Q: What is the target, and where does the binder sit?

A: The target is part of heat shock protein family A (Hsp70) member 1B, a molecular chaperone. An 82-residue minibinder lays two helices against the target's helices, nearby loops and acidic C-terminal tail.

Q: Here is the target sequence: PVQRYKVEDEANRNWVAAKNSLESYTYNMKQTVEDEKLKGKISDQDKQKVLDKCQEVVTWLDRNQMAEKEEYEHKQKELEKLCNPIVTKLYQGGAAPTGGAGGPTIEEVD

And here is the starting binder: SQAEIERLDAQAQFYSEVYTVQREIIDKRRRATDELADRLGHDDPEVQYLRGLVEADLAQLRAFRAQTLALIAEVERLRAAQ

This is the structural model for those sequences.
Amino acid sequence: PVQRYKVEDEANRNWVAAKNSLESYTYNMKQTVEDEKLKGKISDQDKQKVLDKCQEVVTWLDRNQMAEKEEYEHKQKELEKLCNPIVTKLYQGGAAPTGGAGGPTIEEVD
Amino acid sequence: SQAEIERLDAQAQFYSEVYTVQREIIDKRRRATDELADRLGHDDPEVQYLRGLVEADLAQLRAFRAQTLALIAEVERLRAAQ
């Protein structure tokens, strides 16, 4: 008898997580490509592609505040499919890298 | 090959720079949300919403850090194998 609303609570948490994940990823990607530390490291064309897609997702979110979890997940995968190649494109299709030193130190999140 | 190793190393350095930018953005959002919670209370609906976004931010940042560290380790492995 108590298992039913336990399942509903998990589904609700998963729905919220998927929606928050898409919102968070979208806004963070916009801010990332606009950051001055990355100026010159992402082409203006690629930056605009990211910003345009992010705006498309923002508009979609405004129109679909009660979409299914899977729709949020699908939309995020669409955005990642665009953004992931742009993050690597600098090294695959363009200018010679200046790096060659040992690996950088990556600060922990917390 | 040597050229592939250099390409991957440049990619790892770029990922590290992106990670630093994203960490700073998320840290600022977390601090701002904590300050709002101190003023409005931890149960405030706006605070709860913003904390949900920060939690999603942190999860994605941890995943990107792991991806970046894996790339760094791969470069080190390839260099040692030469």

What evidence stands behind the comparisons?

A: All structures and binding outcomes here are computed, with no measurements behind them. Each trial is compared with the working design, the best so far.

Q: What verdict would you give V21D for binding the target?

A: Very unfavourable; predicted binding falls sharply. Binder V21 nestles among target T32, D35, K37 and L38, and with aspartate no reliable pose emerges. The likely cost is burying a negative charge beside the target's own D35.

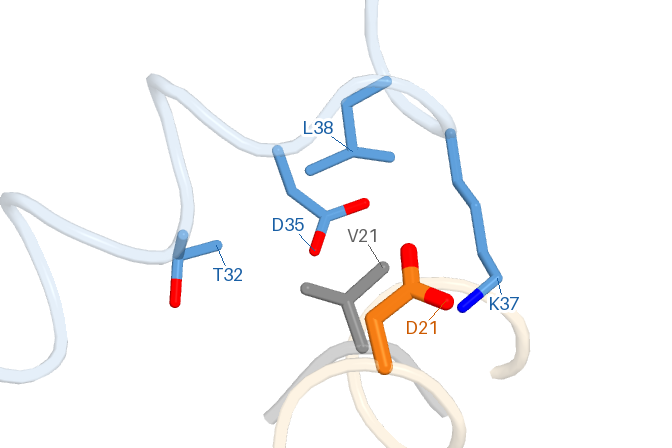
V21D overlaid on the earlier pose, with the old side chain gray, the new one orange, and target T32, D35, K37 and L38 blue. In every panel, a dashed line is a polar contact in that particular model; the text goes by what most predictions agree on, which may be fewer bonds.

Q: Tell me whether A10I with R29Q gains or loses affinity.

A: It loses a great deal of predicted affinity. Binder A10 only grazes target Y91, while R29 hydrogen-bonds to target N28 and Q31. The variant cannot be placed confidently. Glutamine may be too short to keep those bonds, but either replacement could be responsible.

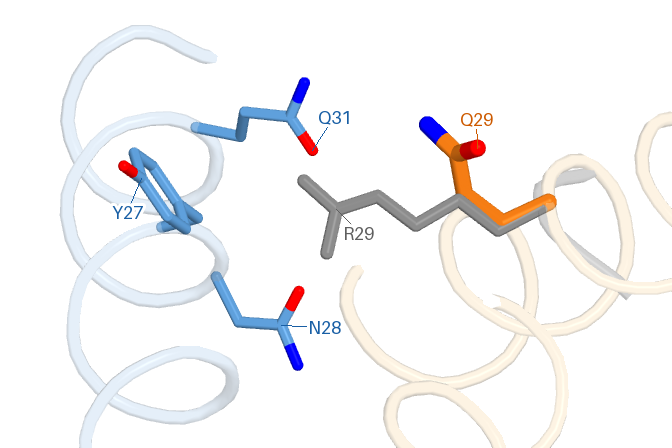
R29Q overlaid on the earlier pose, with target Y27, N28 and Q31.

Q: Does Y19F give better affinity than the working design has?

A: No, predicted affinity is about equal, so Y19 stays. The tyrosine lies against target I106 and E107 and hydrogen-bonds to the E107 backbone. Phenylalanine gives up that bond but touches target I106 and V109, suggesting the hydroxyl is dispensable here.

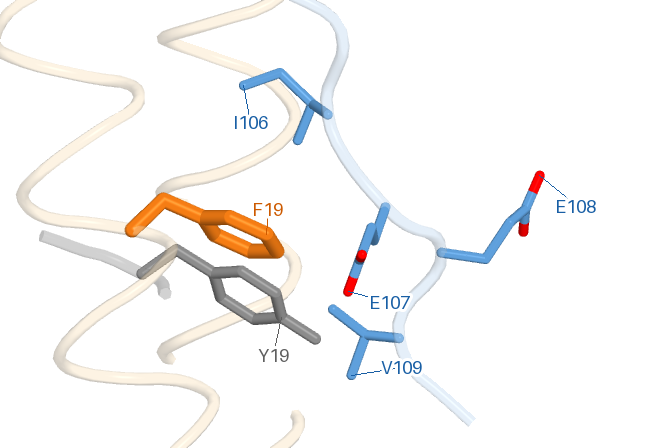
Y19F with target I106, E107, E108 and V109.

Q: What is your verdict on I25N with L53E?

A: Strongly unfavourable; modelled binding drops steeply. Binder I25 rests on target Q31, and L53 on target N20. With both made polar, no dependable pose remains. Nonpolar packing may matter even against polar neighbours, though this trial cannot separate the two positions.

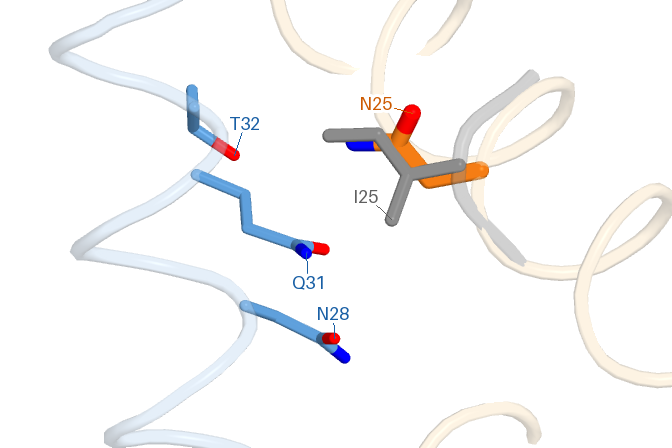
I25N overlaid on the earlier pose, with target N28, Q31 and T32.

Q: Does Q11R gain or lose affinity?

A: It loses predicted affinity. Binder Q11 just brushes target T88, whereas arginine leans on target L90. That added contact does not explain the loss.

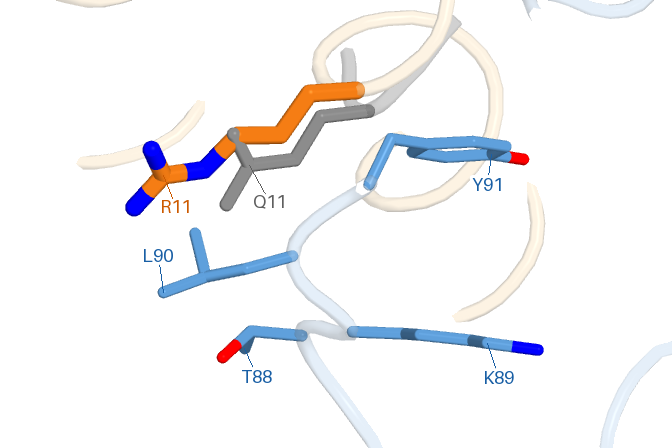
Q11R with target T88, K89, L90 and Y91.

Q: Do E17L and L53M together improve affinity?

A: No, computed affinity is about equal. Binder E17 forms a salt bridge with target K41; leucine trades it for packing along target K37, L38 and K41. Methionine extends position 53's reach from target N20 to E23 and S24, while binder V21 loses target L38. Gains and losses may cancel, and neither replacement is kept.

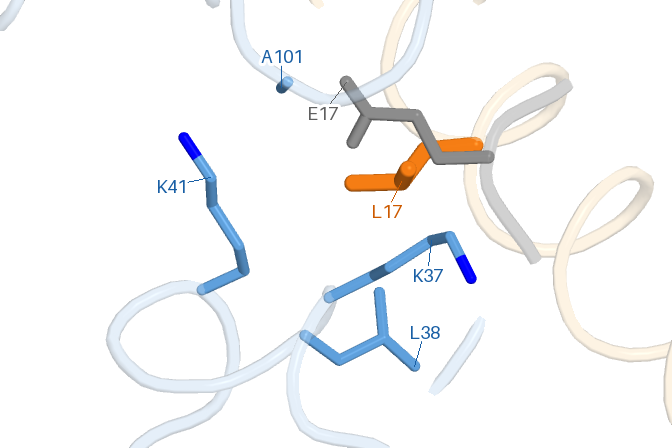
E17L with target K37, L38, K41 and A101.

Q: How would you judge Y19F with R62W?

A: Unfavourable; predicted binding goes down. The pose shifts, and both positions lose their steady hold on the target's tail. Binder R23 also loses its bond to the target E108 backbone, and binder L58 and L61 leave target V109. Since Y19F alone is neutral, suspicion falls on the bulky tryptophan, where R62 meets target V109, or on the combination.

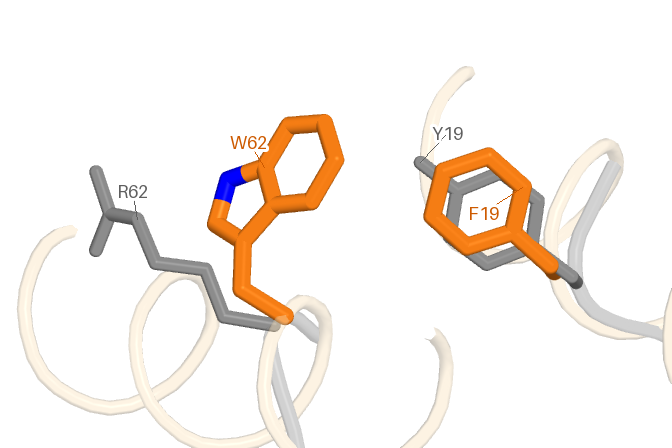
Y19F and R62W, with the old binder overlaid on the new pose and no target residue near enough to draw.

Q: Tell me whether D9Q with D57L gains or loses affinity.

A: It loses affinity in the prediction. Binder D9 has no lasting target contact, but D57 hydrogen-bonds to target S24 and N28. The variant's pose is uncertain. Leucine may fit that polar spot poorly, although its effect is not isolated.

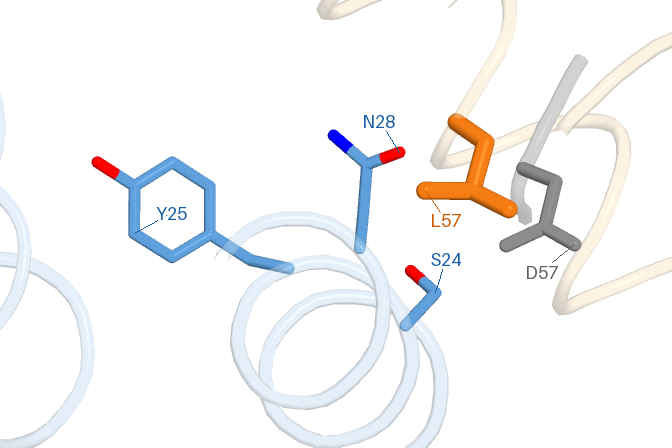
D57L with target S24, Y25 and N28.

Q: Does I25L with A56Y give better affinity?

A: No, far poorer predicted affinity. Binder I25 sits against target Q31 and A56 against target N20, and the variant has no trustworthy pose. Tyrosine could overcrowd a space suited to alanine, though leucine's different branching may contribute.

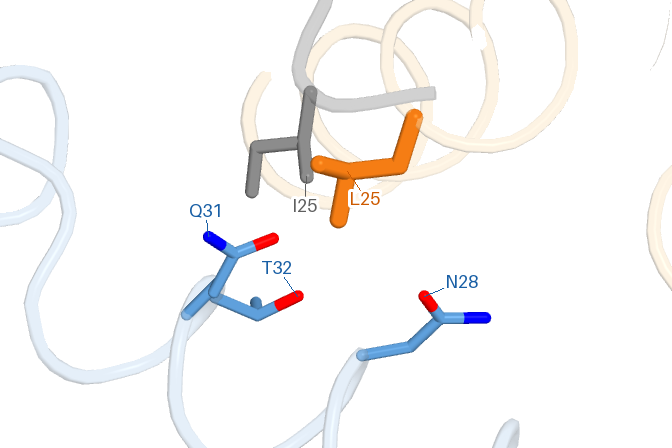
I25L with target N28, Q31 and T32.

Q: What verdict would you give Y15A?

A: Very favourable; predicted binding rises greatly, and this becomes the working design. Binder Y15 presses on target T88, while alanine makes no steady contact. Elsewhere, binder Q67 now reaches target L90, and binder E74 reaches target P97. Removing the large ring plausibly lets the partners settle together better.

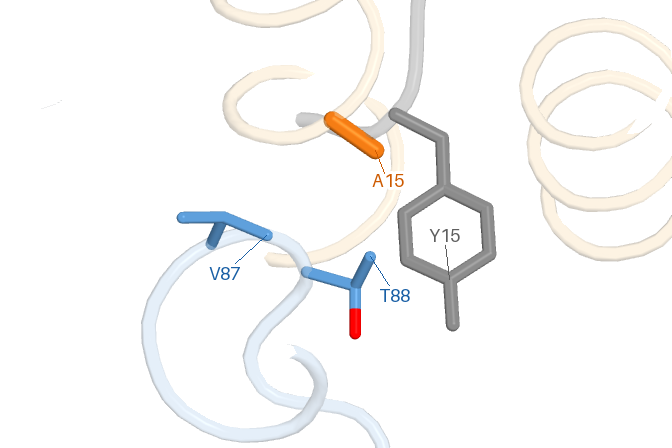
Y15A with target V87 and T88.

Q: On that design, does T68V gain or lose affinity?

A: Neither; expected affinity is essentially unchanged, so T68 stays. Threonine and valine are similar in shape, and both touch target I106. Binder Q60 gains a hydrogen bond to target Q76, while binder R30 loses its salt bridge with target D110 and binder E74 leaves target P97.

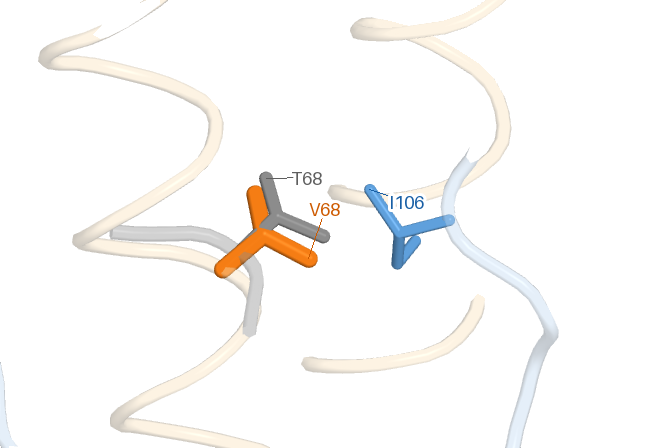
T68V with target I106.

Q: Does I25N with R65T improve on the working design?

A: No, modelled affinity is poorer. Asparagine keeps position 25's contact with target Q31. Binder R65 hydrogen-bonds to the backbone of target I106 and E107, whereas threonine merely touches I106. Binder Y19 and R23 also lose tail contacts, though Q22 and R62 gain hydrogen bonds. A looser grip on the tail may be responsible, but I25N could share the blame.

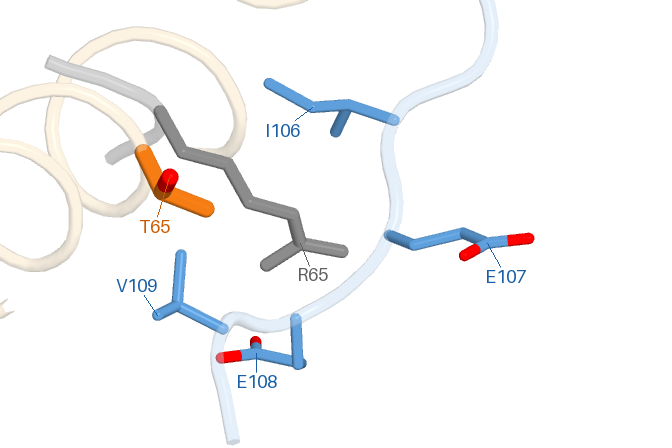
R65T with target I106, E107, E108 and V109.

Q: What is your verdict on D57G with L78R?

A: Favourable; predicted binding goes up, and both replacements join Y15A in the working design. Glycine gives up the aspartate's side-chain bonds to target S24 and N28 but keeps a backbone bond to S24. Binder L53 gains its own backbone bond to S24 and settles against target S24 and Y27, while binder R30 and Q67 lose contacts. Position 78 has no steady target contact before or after. Glycine may let the helices approach more closely, although credit belongs to the pair.

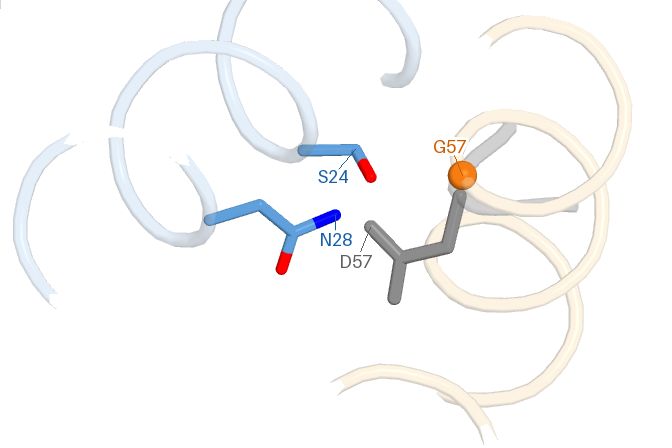
D57G with target S24 and N28.

Q: Tell me whether R65Q gains or loses affinity.

A: Neither; computed affinity holds about level, and R65 stays. Glutamine drops arginine's bond to target I106 and its contact with E108, but still touches I106 and bonds to the E107 backbone. That partial grip appears sufficient.

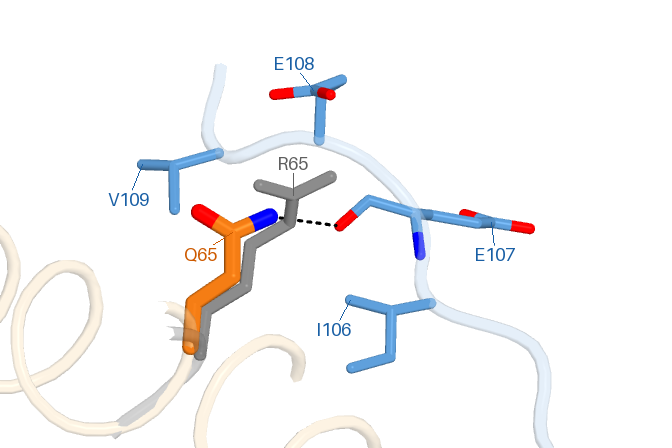
R65Q with target I106, E107, E108 and V109.

Q: Does Q22F with T68M give better affinity?

A: No, poorer predicted affinity. Binder position 22 moves its contact from target T32 to N28, while methionine keeps target I106. Binder L53 loses its packing against target S24 and Y27, and binder L69 loses target I106. Either larger side chain might be nudging the partners apart.

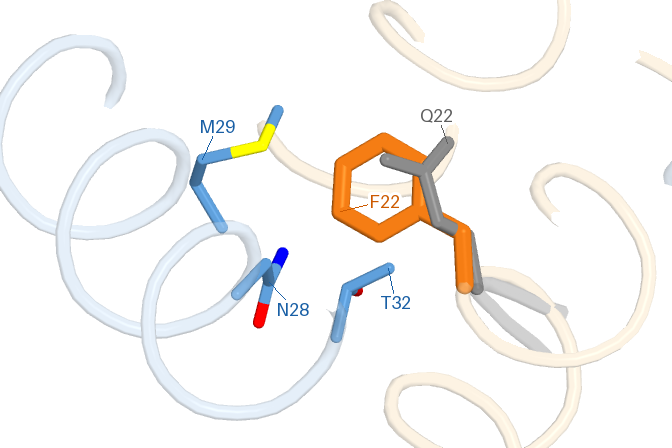
Q22F with target N28, M29 and T32.

Q: How would you judge G57N?

A: Unfavourable; modelled binding goes down. Asparagine touches target S24 and bonds to its backbone, but binder L53 loses its bond to S24 and its contact with target Y27. Binder R29 swaps its bond to target N28 for contact with Y27, and binder R30 regains target D110. This single replacement supports the idea that position 57 benefits from leaving room.

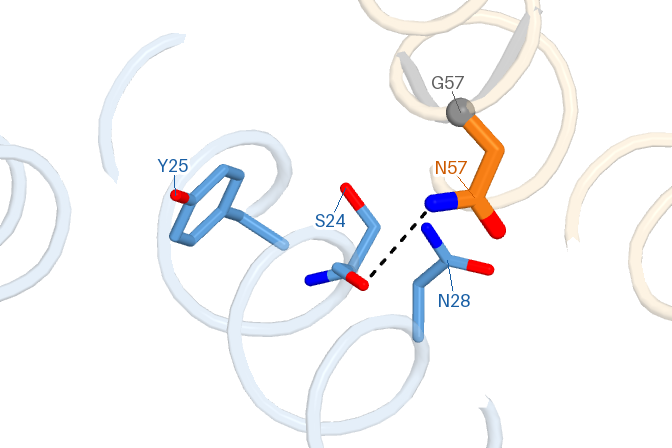
G57N with target S24, Y25 and N28.

Q: Does R23Y with I26Y gain or lose affinity?

A: Neither; predicted affinity is about the same, and the pair is not kept. Binder R23 forms salt bridges with target E107 and D110; tyrosine instead hydrogen-bonds to E107 and lies against E107 and V109. Position 26 goes from skimming target N28 to resting on V109. Nearby contacts reshuffle, and the new packing may offset the lost charge pairing.

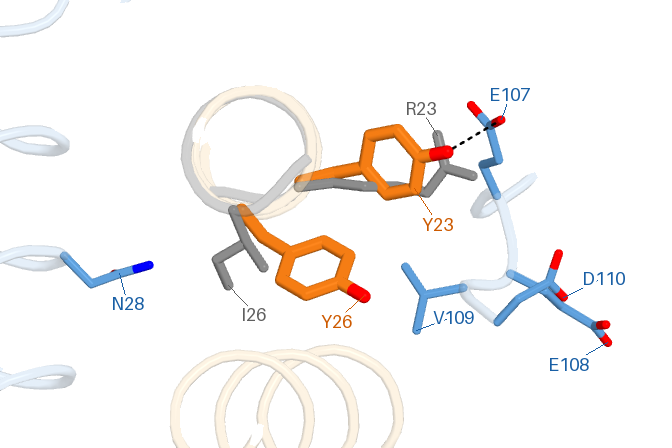
R23Y and I26Y with target N28, E107, E108, V109 and D110.

Q: Does G57N with L58G improve affinity?

A: No, expected affinity is far poorer. Binder G57 bonds to target S24 and L58 rests on target V109, but their replacements make only glancing contact. Binder V18, I25 and R29 also lose contacts. The drop exceeds that of G57N alone, suggesting that glycine at 58 removes useful packing or loosens the helix.

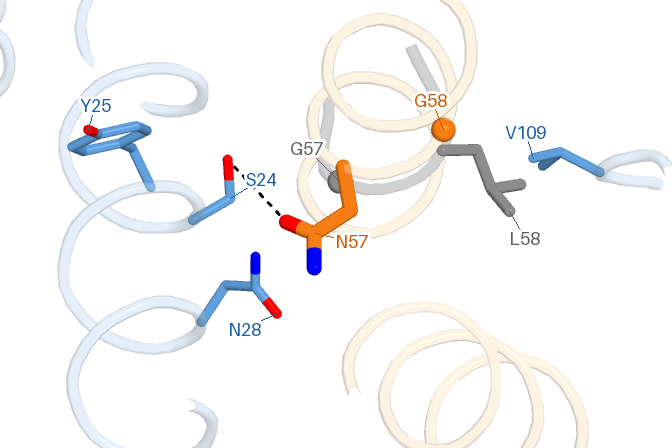
G57N and L58G with target S24, Y25, N28 and V109.

Q: Which design comes out best overall?

A: The one carrying Y15A, D57G and L78R, which has a confidently modelled interface and is predicted to bind far better than the start: SQAEIERLDAQAQFASEVYTVQREIIDKRRRATDELADRLGHDDPEVQYLRGLVEAGLAQLRAFRAQTLALIAEVERRRAAQ

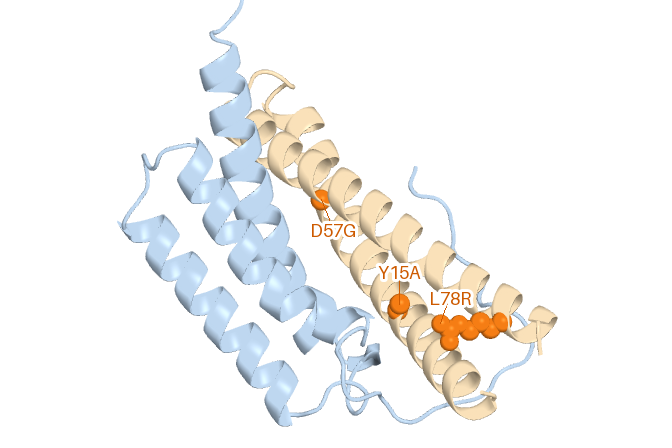
The final complex, with the target pale blue, the binder pale orange, and side chains that differ from the start as orange spheres.

Q: What does this target want from a binder?

A: On the binder's first helix, the predictions favour nonpolar F14, V18 and V21 over the target patch around L38, I42 and V87. Acidic binder E17 and E24 pair with target K41 and K37, and binder R29 bonds to target N28.

Along the target's tail, they favour an aromatic ring at binder position 19, a long hydrogen-bonding side chain at 65, and nonpolar L58, L61, L69 and I72 against target I106 and V109.

They also favour leaving room, with alanine at binder position 15 and glycine at 57, near the snugly packed L53. They argue against aspartate at 21, arginine at 11 and glycine at 58. Less certainly, because the replacements come in pairs, they discourage large rings at 22, 56 and 62 and polar side chains at 25 and 53.